# Interface mutations in a minibinder against a Lachnospiraceae cell wall hydrolase

The binder covers two helical stretches of a Lachnospiraceae cell wall hydrolase and the loop leading into one of them. This surface mixes exposed aromatic rings and small alanines with acidic and basic side chains.

Target sequence, possibly a single domain: MEETEAVGEMPTIAPEAPTEAHSEAQEGKDLGWTAAEEYKAARMAMAEAEGEDTEGKALVILVIYNRQHSGKFPDTVGGVISQENAFTSYHNGRYDRVKPDADCWAALDLIQIQGWDESQGALYFERTPEDEESTWHSRNLERLFIHGNHTFYTEKEAKAN

Starting 63-residue minibinder: NDDLDPFELAFVFYAEYRRKNGGPRISYEEIRAALEEEAKTDPRLAAAVPEFLEYYREDVAPQ

Structure prediction before any mutation:
Amino acid sequence: MEETEAVGEMPTIAPEAPTEAHSEAQEGKDLGWTAAEEYKAARMAMAEAEGEDTEGKALVILVIYNRQHSGKFPDTVGGVISQENAFTSYHNGRYDRVKPDADCWAALDLIQIQGWDESQGALYFERTPEDEESTWHSRNLERLFIHGNHTFYTEKEAKAN
Amino acid sequence: NDDLDPFELAFVFYAEYRRKNGGPRISYEEIRAALEEEAKTDPRLAAAVPEFLEYYREDVAPQ
């Protein structure tokens, strides 16, 4: 074992009222990703959510994670981000033109260090239509929530696809 | 990793460094020192240092 230096544990624990305004942000979330995979996800968050806040970028990262582990999408980060018809920004060249900004890296830290996951298992998102126009997403998927300029969705109940 | 160019290797280094060093905001000076130290034993990374540090200063570093 090479972990010979054990620093004193950082207190991630604050006195908390149970089940109140907080999500359960006391323990980080292990995404199971290599550093290369983290970079790819942060880059996709920049490509898809440049104008969103840190949480909006974290939600895109979590959609990638949720897809990877759903059994219905490719099971690698690279596979998820490059999947046909999945992320327009990958296929139109935008992904190749961007670099993660500070908020993209902060989004990874929010998830991995603070355990933030407000995605509700979302597997899809789209820019929220301005006039409640019907979209493929709204017709075929279950709406979960809106964050910033995006609406997030999951599969419909019981063998929905 | 095996299909990354030197600039992408610097992104990989940074992703790993921030995870291990617990900070959501790591100063430019700290990243420069860490990256330059790692580059002493990795010539491909060394080629990327100037460009990555400029990116970091402009797009990532605090303030």
């Amino acid at each position: 074992m090479e972990e010979t230096e054990a620093v004193g544990e950082m207190p991630t624990i604050a006195p908390e009222a149970p089940t109140e305004a907080h999500s359960e942000a006391q323990e980080g979330k292990d995404l199971g990703w290599t550093a290369a995979e983290e970079y790819k996800a942060a880059r996709m968050a920049m490509a898809e959510a440049e104008g969103e806040d840190t949480e909006g970028k974290a939600l895109v990262i979590l959609v990638i994670y949720n897809r990877q582990h759903s059994g219905k999408f490719p099971d690698t980060v690279g596979g998820v981000i490059s999947q046909e018809n999945a992320f327009t920004s990958y296929h139109n060249g935008r992904y190749d033109r961007v670099k993660p900004d500070a908020d993209c890296w902060a989004a990874l830290d929010l998830i991995q260090i603070q355990g933030w996951d407000e995605s509700q298992g979302a597997l899809y998102f789209e820019r929220t239509p301005e006039d409640e126009e019907s979209t493929w997403h709204s017709r075929n998927l279950e709406r979960l929530f809106i964050h910033g300029n995006h609406t997030f969705y999951t599969e419909k109940e019981a063998k929905a696809n | 990793n095996d299909d990354l160019d030197p600039f992408e290797l610097a992104f990989v280094f940074y992703a790993e460094y921030r995870r291990k060093n617990g900070g959501p905001r790591i100063s430019y000076e700290e990243i420069r020192a860490a990256l330059e130290e790692e580059a002493k034993t990795d010539p491909r990374l060394a080629a990327a240092v100037p460009e990555f540090l400029e990116y970091y200063r402009e797009d990532v570093a605090p303030q």

All structures and effects described here are computed predictions for the interface, not measurements. Each mutant is compared with the template, the best design up to that point, and its mutations are discarded unless stated otherwise.

## Helix 1 and helix 3 on the target's aromatic surface

With N to M at position 1 and V to I at position 12, the mutant's predicted affinity for the target decreases. Position 1 makes no stable contact in either form, and I12 rests on target A36 as valine does. Binder E8 loses its salt bridge to target R43, a loss that cannot be assigned to either mutation.

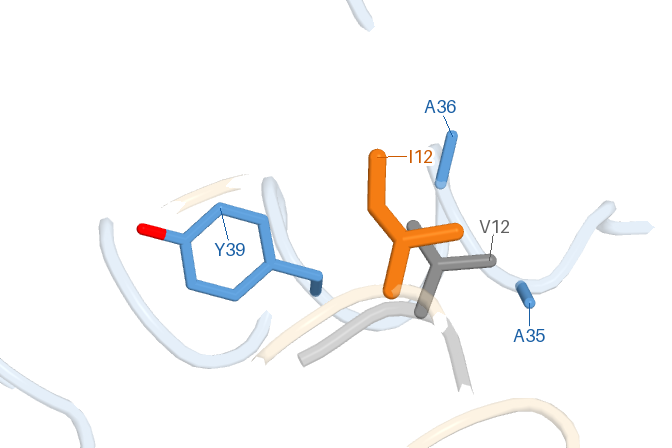
V to I at position 12 near target A35, A36 and Y39, with the old side chain gray, the new one orange and target residues blue. Only one of the repeated predictions is pictured each time, with dashes for its possible hydrogen bonds; the text counts only contacts that most of the models share.

With E to S at position 8, Y to G at position 14 and V to T at position 60, the binder is predicted to grip the target far worse. No reliable bound arrangement emerges. The original residues touch target Y39, R43 and W105, and smaller or more polar replacements plausibly cover them poorly.

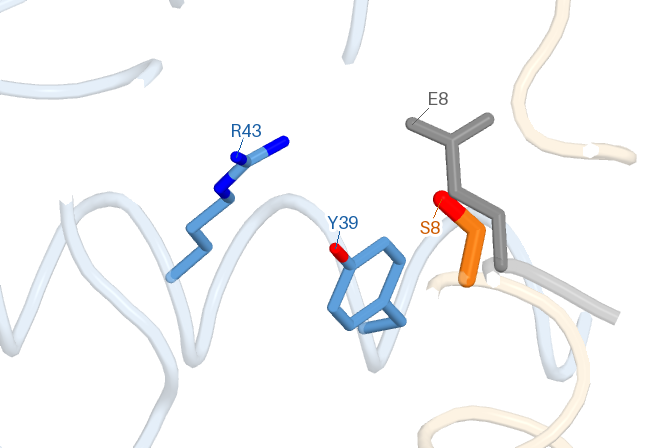
E to S at position 8, overlaid on the template's pose, with target Y39 and R43.

Predicted binding with A to L at position 15 and Y to M at position 55 worsens greatly, and the binder's placement becomes uncertain. Binder A15 sits against target A35 and W105, where leucine may not fit. Methionine lacks the hydroxyl with which Y55 can hydrogen-bond to target W105 and the P100 backbone. Either mutation could be responsible.

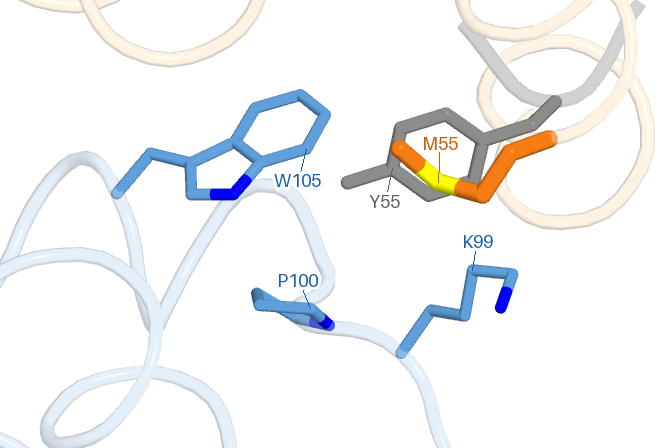
Y to M at position 55, with target K99, P100 and W105.

Together, L to F at position 4, F to W at position 11 and V to Y at position 60 make for a worse binder in the model. F4 gains contact with target A36, Y39 and K40, while W11 trades target K99 for W105. Y60 hydrogen-bonds to target W105 and the backbone of P100 and D101, but binder Y55 and D59 lose their own hydrogen bonds. The new tyrosine may be displacing existing interactions.

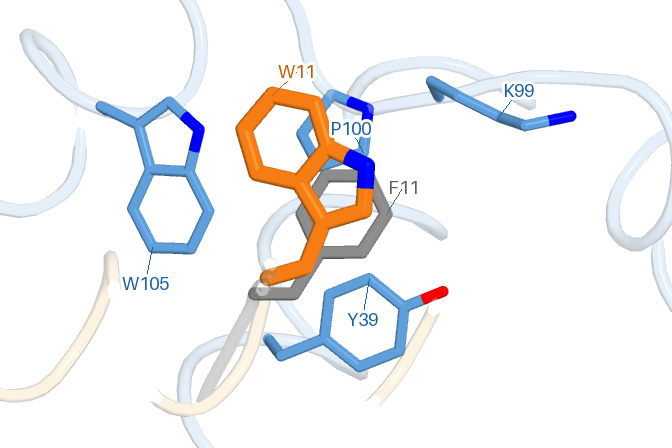
F to W at position 11, with target Y39, K99, P100 and W105.

After F to W at position 7, R to K at position 18 and Y to W at position 55, the binder likely binds far more loosely. The model cannot place it with confidence. Both tryptophans add bulk beside target K99, and lysine may be unable to span target E38 and D109 as arginine does.

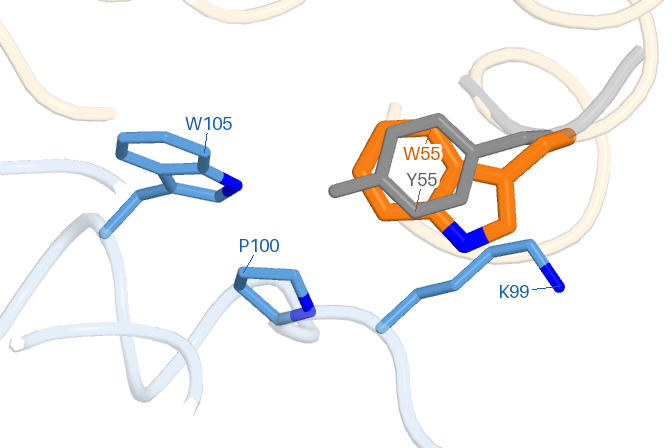
Y to W at position 55, overlaid on the template's pose, with target K99, P100 and W105.

With Y to W at position 55 alone, predicted affinity decreases sharply. W55 still touches target K99 but loses the packing on P100 and the hydrogen bonds to P100 and W105. Binder V60 also leaves target W105. The site appears to need tyrosine's particular shape and hydroxyl, and this mutation could by itself account for the preceding result.

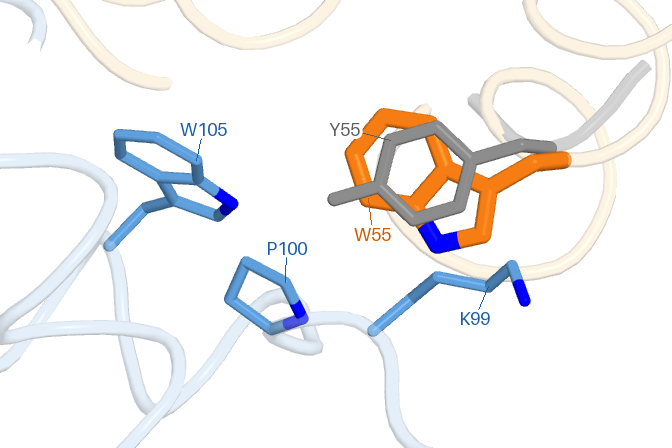
Y to W at position 55, with target K99, P100 and W105.

## Helix 1 between target W105 and the charged rim

With Y to F at position 14 and K to E at position 20, the binder is expected to grip the target better. F14 lies on target W105 as tyrosine does, so the hydroxyl seems dispensable here. Position 20 has no lasting target contact before or after. The contacts do not explain the gain, and both mutations enter the template.

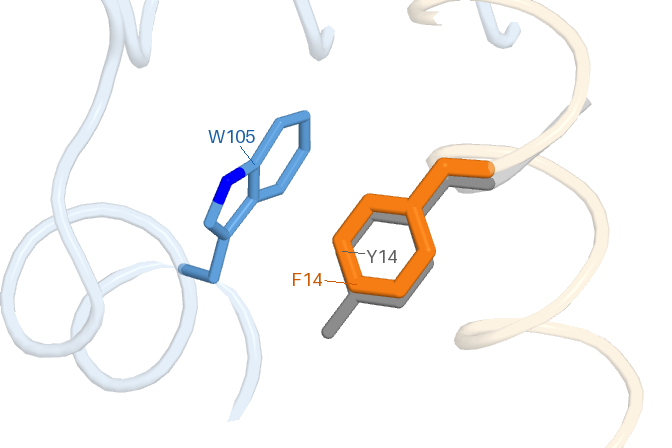
Y to F at position 14, with target W105.

Predicted binding with R to Q at position 18 worsens greatly. Arginine forms salt bridges to target E38 and D109, lies along W105 and L108, and hydrogen-bonds to Q112. The shorter, neutral glutamine keeps none of this. The binder shifts, and its A15 comes away from target A35 and W105.

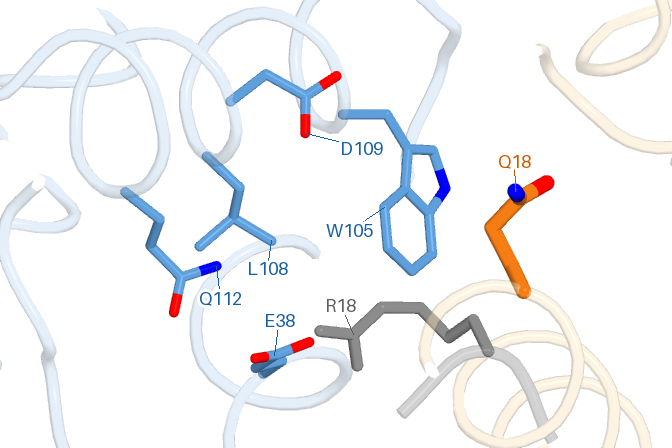
R to Q at position 18, with target E38, W105, L108, D109 and Q112.

Combining F to E at position 11 with Y to F at position 55 makes for a far worse predicted binder, with no dependable docking. Glutamate puts a charge where a ring rests among target Y39, K99 and P100, and F55 cannot form tyrosine's side-chain hydrogen bonds. Both are plausible costs, but they are not separated.

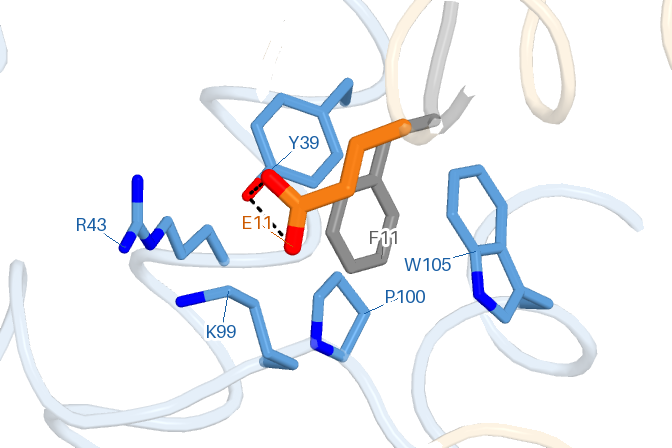
F to E at position 11, with target Y39, R43, K99, P100 and W105.

After E to R at position 8, the binder likely binds much more loosely. Glutamate lies against target Y39, whereas arginine finds no stable partner, and binder R18 loses its hydrogen bond to target Q112. Repulsion may contribute, since target R43, which pairs with E8 in the starting design, is also positive.

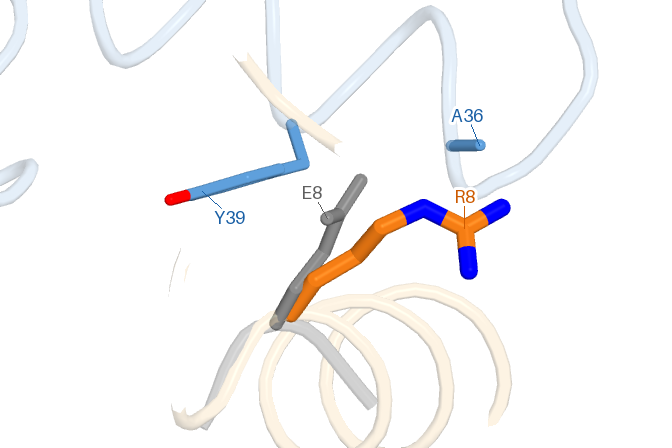
E to R at position 8, with target A36 and Y39.

With R to F at position 18, predicted affinity is roughly maintained, and the template keeps arginine. The salt bridges disappear, but the ring settles against target W105 and D109, and binder F11 gains contact with W105. Set beside the glutamine result, this suggests that broad packing can substitute for charge pairing here.

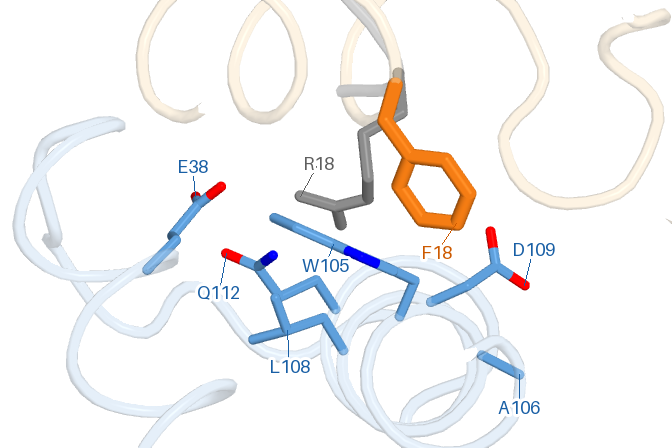
R to F at position 18, with target E38, W105, A106, L108, D109 and Q112.

With R to I at position 19 and Y to N at position 55, the binder is predicted to grip far worse, and its position is unresolved. Isoleucine cannot reproduce R19's salt bridge to target E38 or its hydrogen bond to the W33 backbone. Asparagine is probably too short to replace Y55.

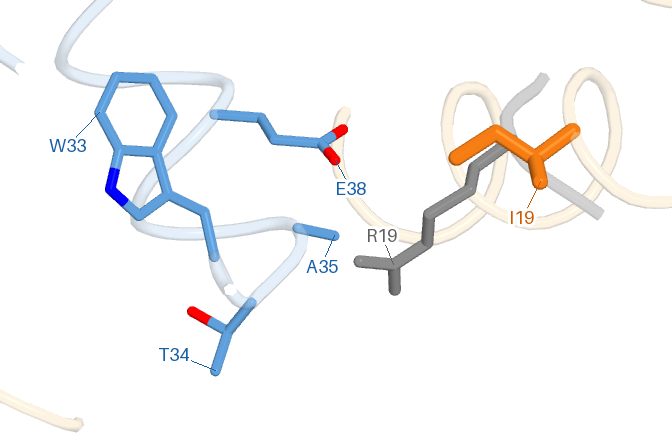
R to I at position 19, with target W33, T34, A35 and E38.

Modelled binding with F to Q at position 14 worsens. Glutamine gives up the contact with target W105, and the binder moves, taking its F11 off target K99 and P100. New salt bridges from binder D5 to target R43 and from binder E8 to target K40 do not appear to compensate. A ring on W105 may help hold the helix in place.

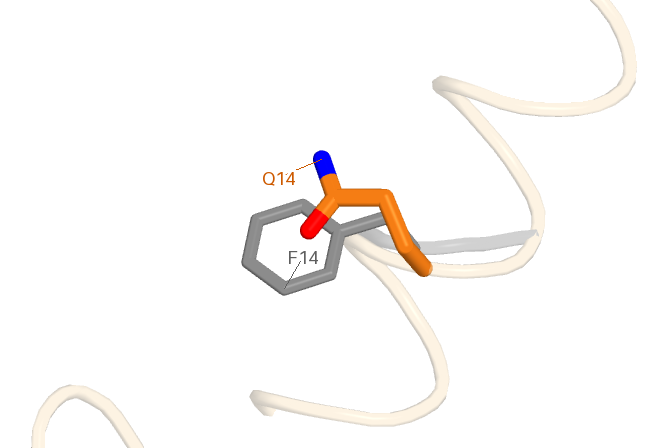
F to Q at position 14, with the old binder overlaid on the new pose and no target residue near enough to draw.

## The target's K99 loop and the edges of the interface

Against the target, F to Q at position 7 makes for a better predicted binder and is carried forward. Phenylalanine touches target K99, while glutamine makes no persistent contact. Binder Y55 regains packing on target P100, so removing the ring may let that loop seat better, although this explanation is tentative.

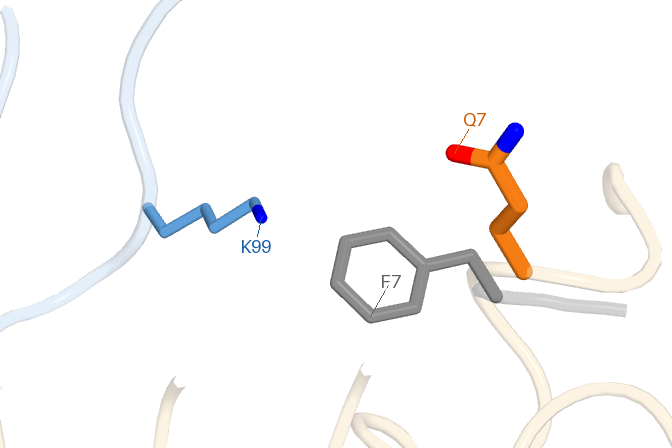
F to Q at position 7, with target K99.

After A to L at position 15, R to Q at position 18 and Y to L at position 55, the binder likely binds far more loosely. No trustworthy complex is obtained. Q18 is already unfavorable alone, and L55 lacks the hydroxyl that reaches target P100 and W105, so little can be concluded about L15.

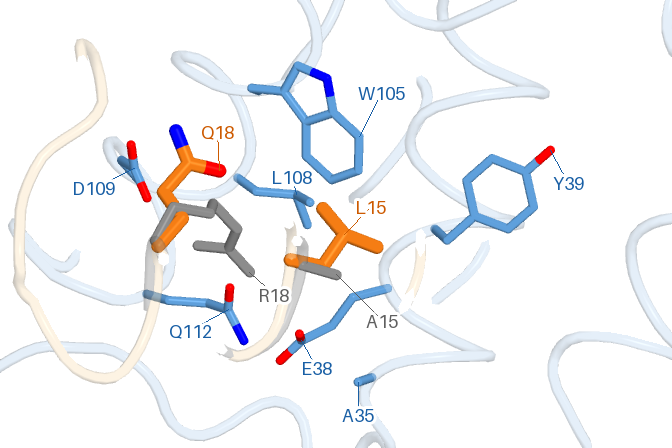
R to Q at position 18 and A to L at position 15, overlaid on the template's pose, with target A35, E38, Y39, W105, L108, D109 and Q112.

With L to F at position 4, D to T at position 5 and P to Y at position 24, predicted affinity increases, and all three join the template. F4 covers target A36, Y39 and K40, which leucine does not reach, while position 5 stays out of contact. Proline 24 touches target A106 and D109, whereas tyrosine spreads over A102, W105 and A106 and hydrogen-bonds to D109 through its backbone. Binder V12 and A15 also meet target Y39. The loop rings probably extend the interface, though neither is tested alone and F4 also occurs in a mutant that fares worse.

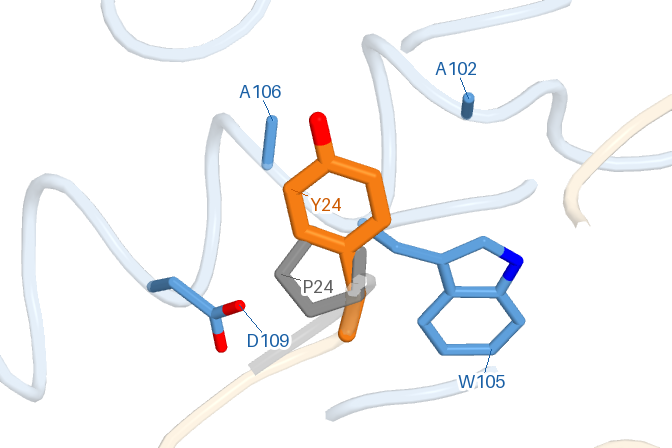
P to Y at position 24, with target A102, W105, A106 and D109.

With R to D at position 19 and E to F at position 51, the binder is expected to grip much worse, and no credible binding mode is found. The original residues form salt bridges to target E38 and K99, respectively. Neither replacement can do so, and aspartate may also repel E38.

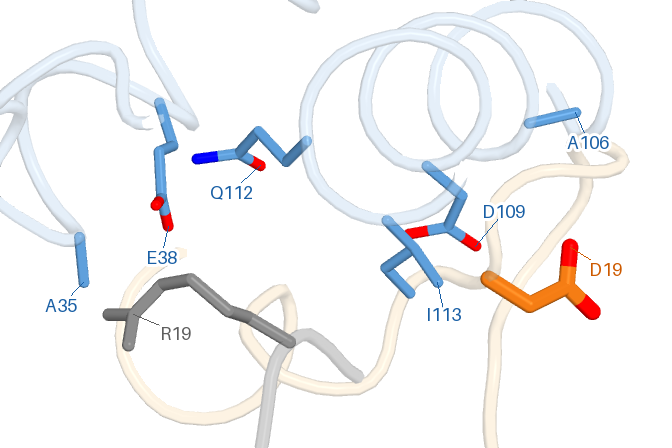
R to D at position 19, overlaid on the template's pose, with target A35, E38, A106, D109, Q112 and I113.

Predicted binding with F to M at position 11, F to Y at position 14 and Y to L at position 24 worsens. M11 keeps target Y39 and K99 but loses P100, Y14 stays on target W105, and L24 makes no stable contact. Binder R18 also loses its salt bridge to target E38. Reduced aromatic coverage is a likely, though not isolated, cause.

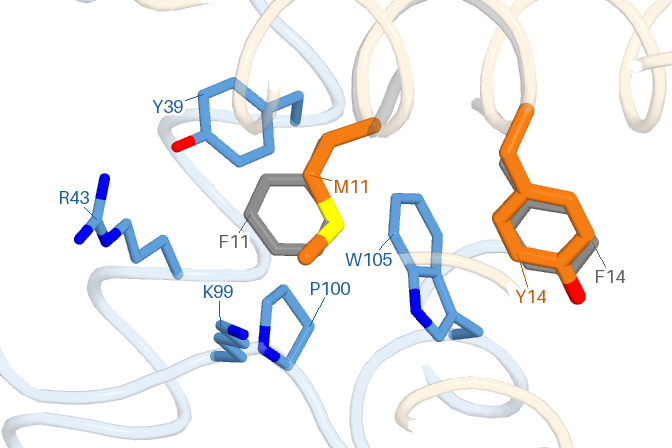
F to M at position 11 and F to Y at position 14, with target Y39, R43, K99, P100 and W105.

## The complete interface

The best design carries F4, T5, Q7, F14, E20 and Y24. It is predicted to bind far better than the starting design, with a confidently modelled interface.

Final sequence: NDDFTPQELAFVFFAEYRRENGGYRISYEEIRAALEEEAKTDPRLAAAVPEFLEYYREDVAPQ

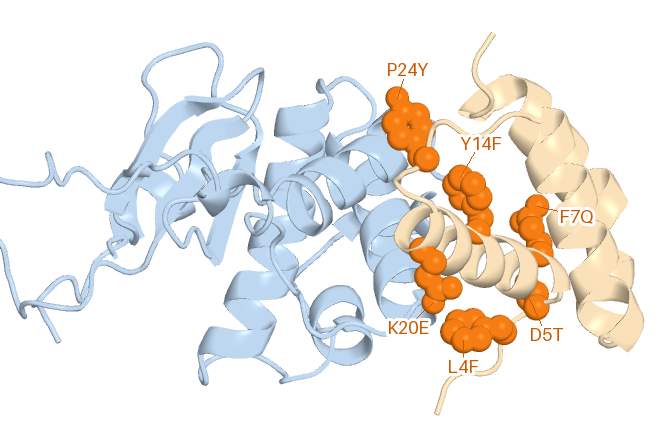
The final complex, with the target pale blue, the binder pale orange and side chains that differ from the start as orange spheres.

The predictions favor a nonpolar core on helix 1, with binder F11 among target Y39, K99 and P100, a ring at position 14 on target W105, and compact V12 and A15 over target A35, A36 and Y39. They favor tyrosine at position 55, hydrogen-bonded to the target's P100 backbone and W105. Rings at loop positions 4 and 24 appear useful in combination, and glutamine is preferred to phenylalanine at position 7.

Around this core, the models favor complementary charges: binder E8 near target R43, E51 near target K99, and R19 near target E38. Position 18 suits arginine bridging target E38 and D109, or about equally a phenylalanine packed on W105. The clearest changes to avoid are arginine at position 8, glutamine at 14 or 18, and tryptophan at 55. Every other replacement of Y55 also fares badly, although only alongside other mutations.